Student: What is the target?

Tutor: It is a phosphoribosyltransferase domain-containing protein from Clostridia, possibly just one domain of it.

Student: And the site, for this 64-residue minibinder?

Target: MYKDREEAGDELARVLQDYKNDESTLVLAIPRGGAVIASRISKALGIPWDFVVPKKIGAPHNPELAIGVVMQDGSVIVNENARFFLEVNESYLQQEKQRLYKEIQRRMQLYRKDRPYPELKDKRIILTDDGIATGFTVKGAIKFIRNKNPREIILAVPVAAPESLEELEPLVDRVVCPLRPRMFYAVGQFYEDFSQTTDEEVIRLFEKDSKGYDNLPSDK

Starting binder: SEEERRKIKIMTKLLRDFKLDLHEGLDRHRRNGEDVEAAERKFNEGMRKFNEYMATLDELEAAL

Co-folded model of the target and the binder:
Amino acid sequence: MYKDREEAGDELARVLQDYKNDESTLVLAIPRGGAVIASRISKALGIPWDFVVPKKIGAPHNPELAIGVVMQDGSVIVNENARFFLEVNESYLQQEKQRLYKEIQRRMQLYRKDRPYPELKDKRIILTDDGIATGFTVKGAIKFIRNKNPREIILAVPVAAPESLEELEPLVDRVVCPLRPRMFYAVGQFYEDFSQTTDEEVIRLFEKDSKGYDNLPSDK
Amino acid sequence: SEEERRKIKIMTKLLRDFKLDLHEGLDRHRRNGEDVEAAERKFNEGMRKFNEYMATLDELEAAL
Repeated sequence: MYKDREEAGDELARVLQDYKNDESTLVLAIPRGGAVIASRISKALGIPWDFVVPKKIGAPHNPELAIGVVMQDGSVIVNENARFFLEVNESYLQQEKQRLYKEIQRRMQLYRKDRPYPELKDKRIILTDDGIATGFTVKGAIKFIRNKNPREIILAVPVAAPESLEELEPLVDRVVCPLRPRMFYAVGQFYEDFSQTTDEEVIRLFEKDSKGYDNLPSDK
Repeated sequence: SEEERRKIKIMTKLLRDFKLDLHEGLDRHRRNGEDVEAAERKFNEGMRKFNEYMATLDELEAAL
């Protein structure tokens, strides 16, 4: 369907035109691929963007099986039923929480340097990524954002697994998702080019796109 | 009980997500041209664990 992440971001921006130049709207992207989407939205609408960096907590013997999410403020969501079903002990969870929090802080520093994080209170937040398969990291991001008392949360992604999107819809104020394919195996299947977005590209986009927004209110 | 059935629903969803994550990983390696044989082996190992967890979950549900 999409040629690449740039095209997908441009299509999302077209649907989001109502927010063009709105001084109270901010895009938050889940890196790395989400940064490309956010950069296109930001450029088209004349609004700033920044990062939200959720990290999955994987099961001890099956790291692909997510049992929790760590957020950049240290908040955590753990599915306690999954913990007991998979016999995950408290020591493992504490080690993974600390490890993942450090990795989140490293990534935030890499991308943002010493820029203060924007205040989210009373803002319209457009949360984006390049696609949603499970939605687990997106749920973590939504919880983090809600705790900052925004005016509203808009989930805007180019493509999503329908079942996952149904679970996310009640958690946000609006969903924008042009492509909701019945048969979904992986996000990359809906892109002709889905090569991995690099840290260097993310840094370059954010530095370029941040010019002109340096005076935004910061989280106190 | 109703609480136990709700817990089983939550676990079933987590296992569906596990399966999706396995497919995401394999797709990424195939598209990037990385060591596809190792990625397929990892996928097959993950699917075996998925089936084991599903069997355990079915046993728990049947005991209700």

Tutor: The binder's first helix runs from the target's helical patch around F85, past loop residues N62 to L65 and T134, to the stretch from F184 to G188. Its second helix adds support. All structures and binding outcomes here are computed, not measured.

Student: Each step swaps binder residues in the baseline, the best design so far. What does D27L/R31Q do?

Tutor: It comes out far behind in the prediction. Binder D27 rested on target A186, and R31 hydrogen-bonded to the target's G188 backbone. Now no reliable pose emerges, so neither swap can be singled out.

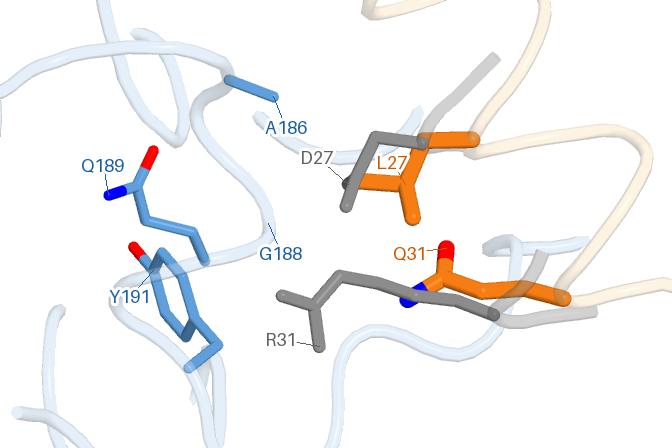
D27L/R31Q near target A186 and G188, with old side chains gray, new ones orange and target residues blue. Each close-up shows one of several predicted models, with close polar atoms joined by dashes; the discussion ignores those that don't recur across predictions.

Student: What about F18Y/R31H?

Tutor: That comes out ahead and becomes the baseline. Y18 keeps the ring's contacts with target N62, E64 and L65, while its hydroxyl allows a hydrogen bond to N62. H31 retains the bond to target G188 and also touches F194. Either swap may help.

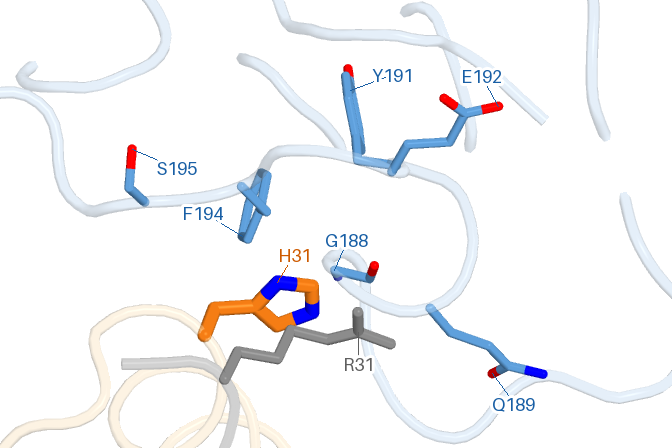
R31H beside target G188 and F194.

Student: And D17E/L22K?

Tutor: The prediction puts it behind. E17 meets target T134 as D17 did, and K22 forms a salt bridge with target E64, which L22 only grazed. But binder Y18 loses target N62 and binder K42 loses E64, perhaps outweighing the new bridge.

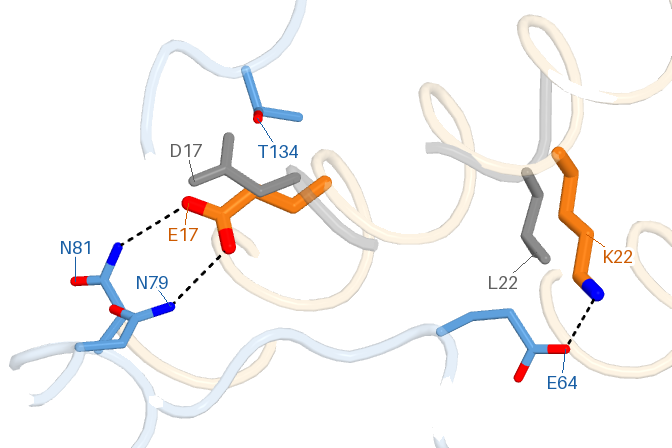
D17E/L22K near target T134 and E64.

Student: How does Y18L/E24R fare?

Tutor: It falls far behind. L18 only brushes target L65, giving up the tyrosine's packing and hydrogen bond. R24 hardly reaches target A186, whereas E24 lay against A133, A186 and V187 and bonded to the V187 backbone. An arginine cannot replace a carboxylate as an acceptor for backbone NH groups, which may contribute.

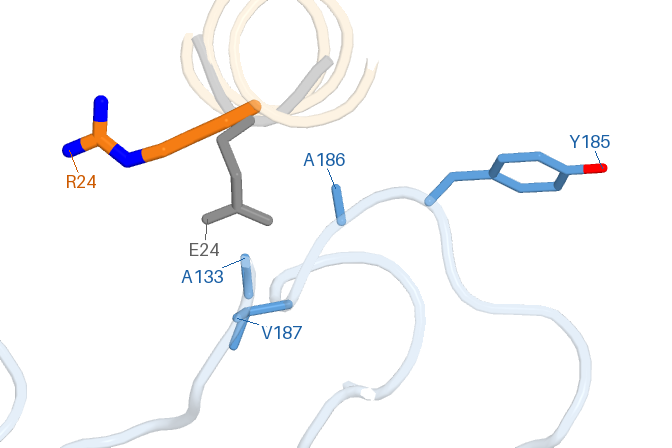
E24R beside target A133, A186 and V187.

Student: What happens with M11N/L15E?

Tutor: This pair comes out behind. N11 loses the methionine's contact with target F85, and position 15 has no lasting target contact either way. The pose shifts, and binder H31 and N32 lose their hydrogen bonds to the target backbone. Polar side chains probably suit this greasy patch poorly.

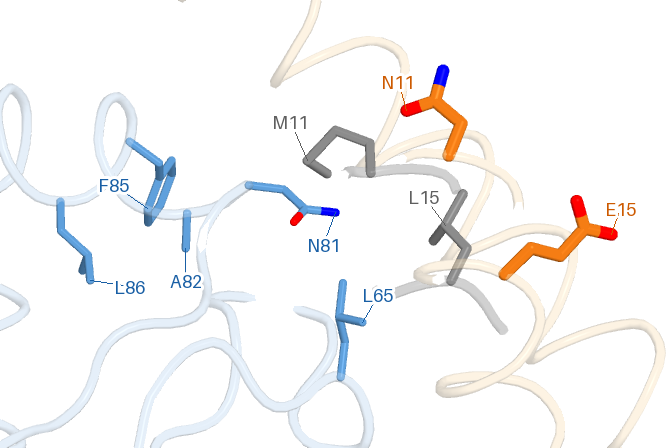
M11N/L15E near target L65, F85 and L86.

Student: And D27L/N32R?

Tutor: It lands far behind in the prediction. L27 touches target G188 but lacks the aspartate's backbone hydrogen bond there, and R32 loses the asparagine's bond to the target's Q196 backbone. Binder H31 also leaves G188. Exposed backbone seems to need polar partners, though D27L is never tested alone.

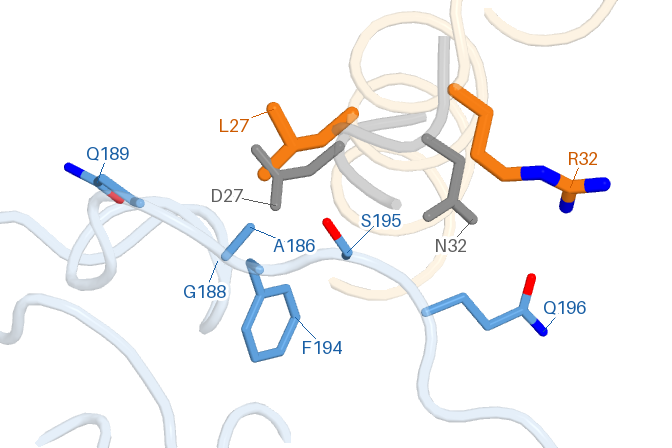
D27L/N32R near target G188 and Q196.

Student: What does E24D/D27P give?

Tutor: A design that comes out behind. D24 keeps the hydrogen bond to target V187 but packs less. P27 barely reaches target A186, and both it and binder H31 lose G188. Proline tends to distort helices, making it the likelier cause.

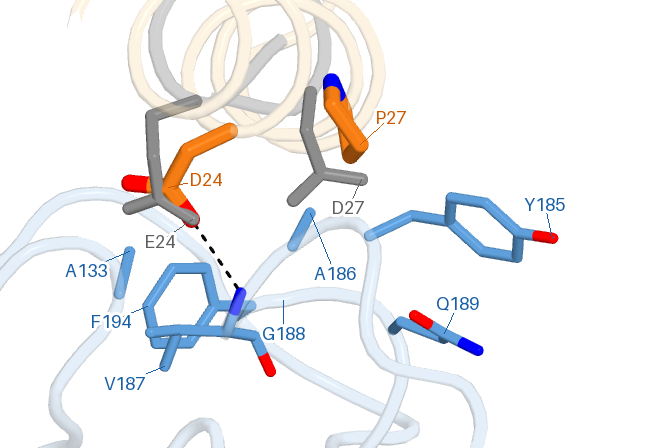
E24D/D27P near target A186, V187 and G188.

Student: And E24D/R28D?

Tutor: It also trails the baseline. D24 still bonds to target V187 but no longer packs against it or A133. R28 had no persistent target contact, and D28 only skims target F194. Crowding acidic groups on successive helical turns may be unfavorable.

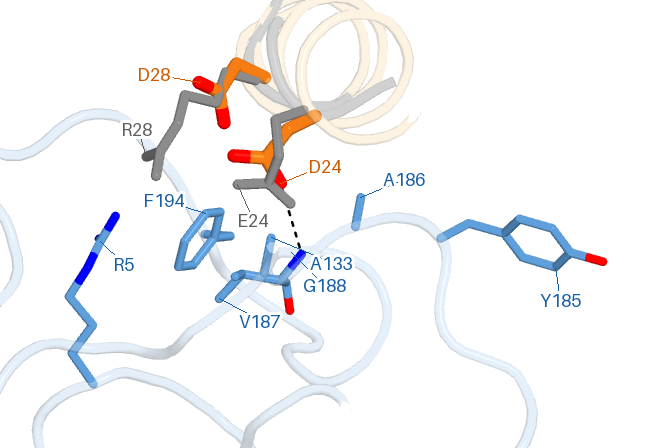
E24D/R28D near target A133, V187 and F194.

Student: What about T12R/R16M?

Tutor: The prediction places it ahead, so both swaps carry forward. Position 12 stays clear of the target, and M16 gives up the arginine's salt bridges to target E163 and E167. Binder L14 and L20 gain contacts with target N79 and A133 respectively, but the swapped residues' own contacts don't explain the gain.

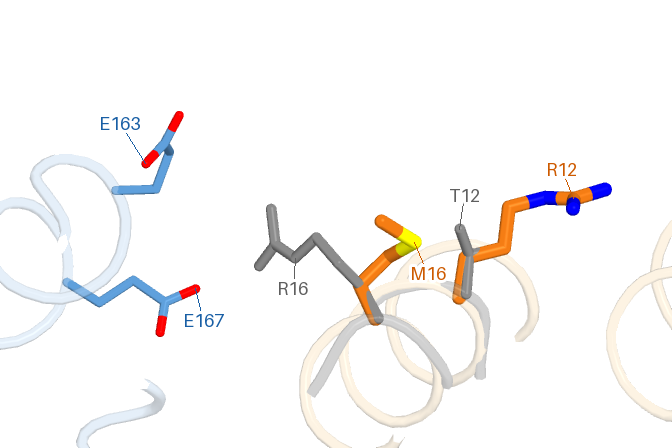
T12R/R16M with target E163 and E167.

Student: How does E24D/D27E compare?

Tutor: It comes out about level, so the baseline stays. D24 holds the bond to target V187, and E27 extends from target A186 to G188. Keeping both side chains acidic appears to be tolerated.

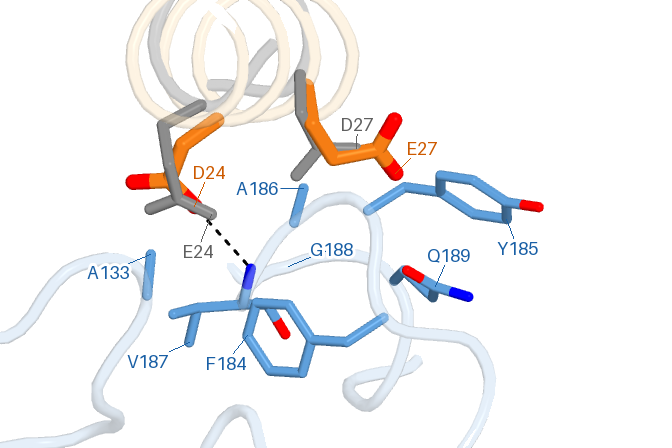
E24D/D27E beside target A186, V187 and G188.

Student: And K7R/I10A?

Tutor: That moves ahead in the prediction and is the new baseline. Position 7 trades target N81 for F85, whose ring can suit arginine's flat, charged end. The smaller A10 still touches target N81. Binder M11 shifts toward target L86 and binder L14 reaches F136, suggesting a snugger fit, though the credit can't be divided.

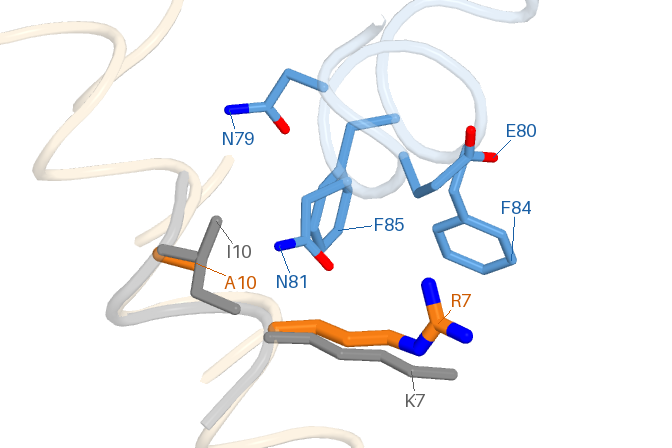
K7R/I10A near target N81 and F85.

Student: What does D17N/E24D do?

Tutor: It draws about level, and isn't kept. N17 rests on target T134 as D17 did, so that charge looks dispensable. D24 again preserves the bond to target V187. Two level results suggest that E24D's partner swaps caused its earlier setbacks.

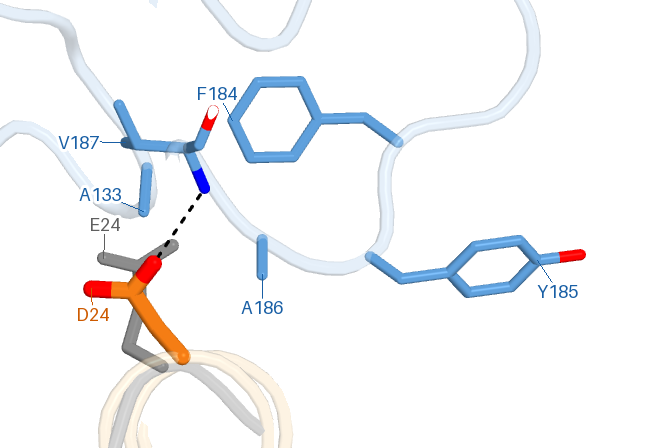
E24D beside target A133, A186 and V187.

Student: And M11F/M16R?

Tutor: The prediction is about even, leaving the baseline unchanged. F11 keeps target F85 and L86 and adds A82, while R16 regains a salt bridge to target E163. Extra contacts need not bring a net gain.

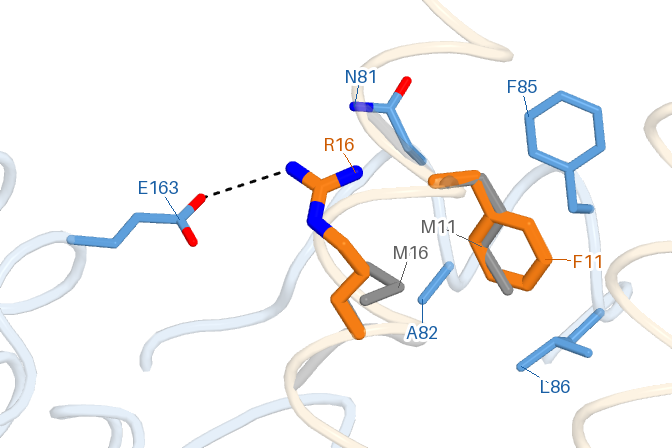
M11F/M16R near target A82, F85, L86 and E163.

Student: What about Y18F/H31R?

Tutor: It comes out behind. F18 packs like the tyrosine but cannot hydrogen-bond to target N62, while R31 matches the histidine's contacts with target G188 and F194. That points toward the hydroxyl, although the swaps come together and binder R7 also loses target F85.

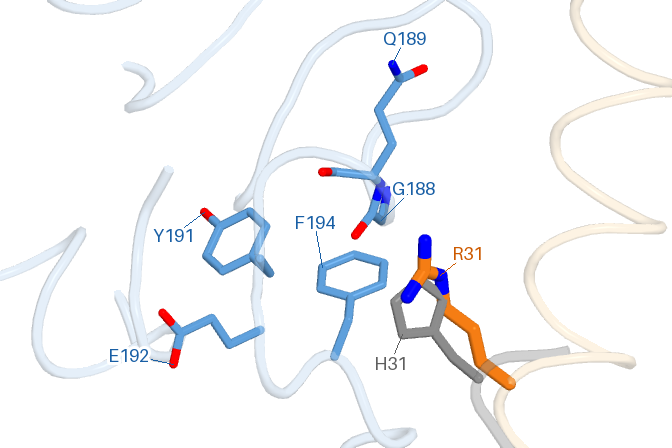
H31R beside target G188 and F194.

Student: How does A10R/D21N fare?

Tutor: It slips behind in the prediction. R10 only grazes target N81, where alanine sat closely. N21 replaces the salt bridge to target K56 with hydrogen bonds to K56 and the target's E64 backbone. Either the added bulk or the lost charge could be responsible.

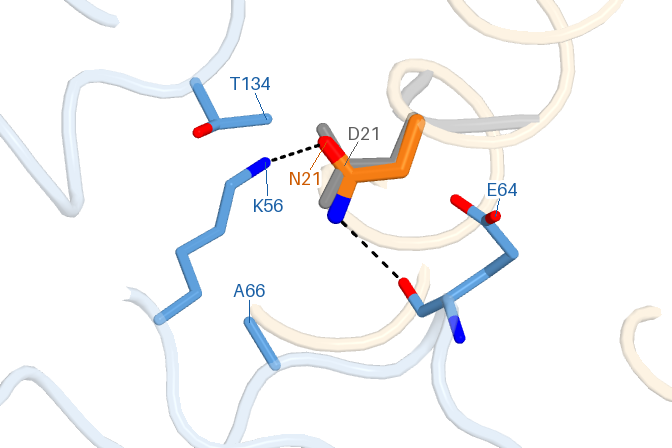
D21N near target K56 and E64.

Student: And L20V/E24L?

Tutor: That comes out far behind. L20 lay against target A133, T134, F184 and Y185, whereas the shorter V20 reaches only T134. L24 cannot make the glutamate's bond to target V187, and binder H31 loses target G188 and F194. Both reach and polarity probably matter here.

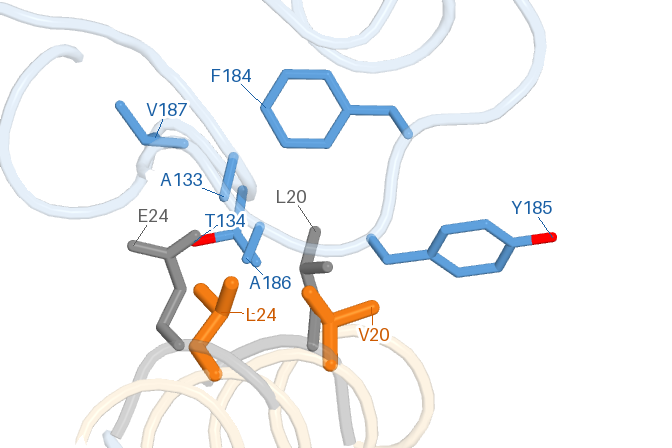
L20V/E24L near target T134, F184 and V187.

Student: Which design is best overall?

Tutor: The one carrying K7R/I10A/T12R/R16M/F18Y/R31H. It comes out far ahead of the start in the prediction, with a confidently modelled interface.

Final binder: SEEERRRIKAMRKLLMDYKLDLHEGLDRHRHNGEDVEAAERKFNEGMRKFNEYMATLDELEAAL

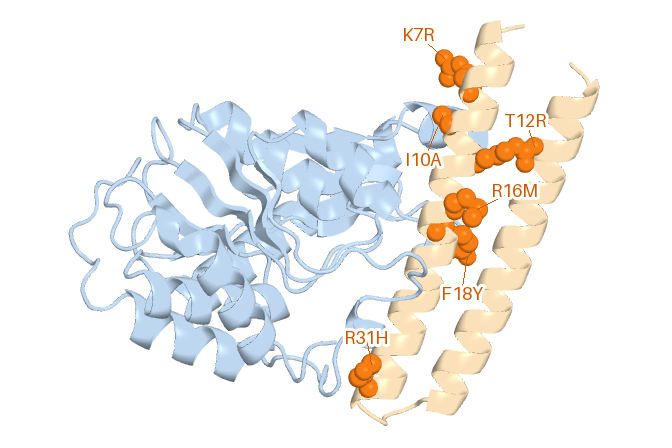
The whole final complex, with the target pale blue, the binder pale orange and side chains that differ from the start as orange spheres.

Student: So what does this target want from a binder?

Tutor: The predictions favor hydrophobic packing combined with well-placed polar groups, mostly from the first helix. Around target N81 to L86, they favor binder R7, a small residue at 10, methionine or phenylalanine at 11, and L14. In the middle, they favor binder Y18 bonding to target N62, L20 reaching target F184 and Y185, and D21 pairing with target K56. Along the target backbone at V187, G188 and Q196, they favor acidic residues at binder 24 and 27, followed by H31 and N32. On the second helix, binder K42 and Y53 meet target E64 and N62, while L57 and L60 cover target F85.

Since swaps come in pairs, the cautions are inferences. The predictions disfavor leucine at binder 18, 24 or 27, arginine at 24, proline at 27, a shorter side chain at 20 and polar residues at 11 and 15. They also give little reason to add salt bridges at the expense of existing contacts.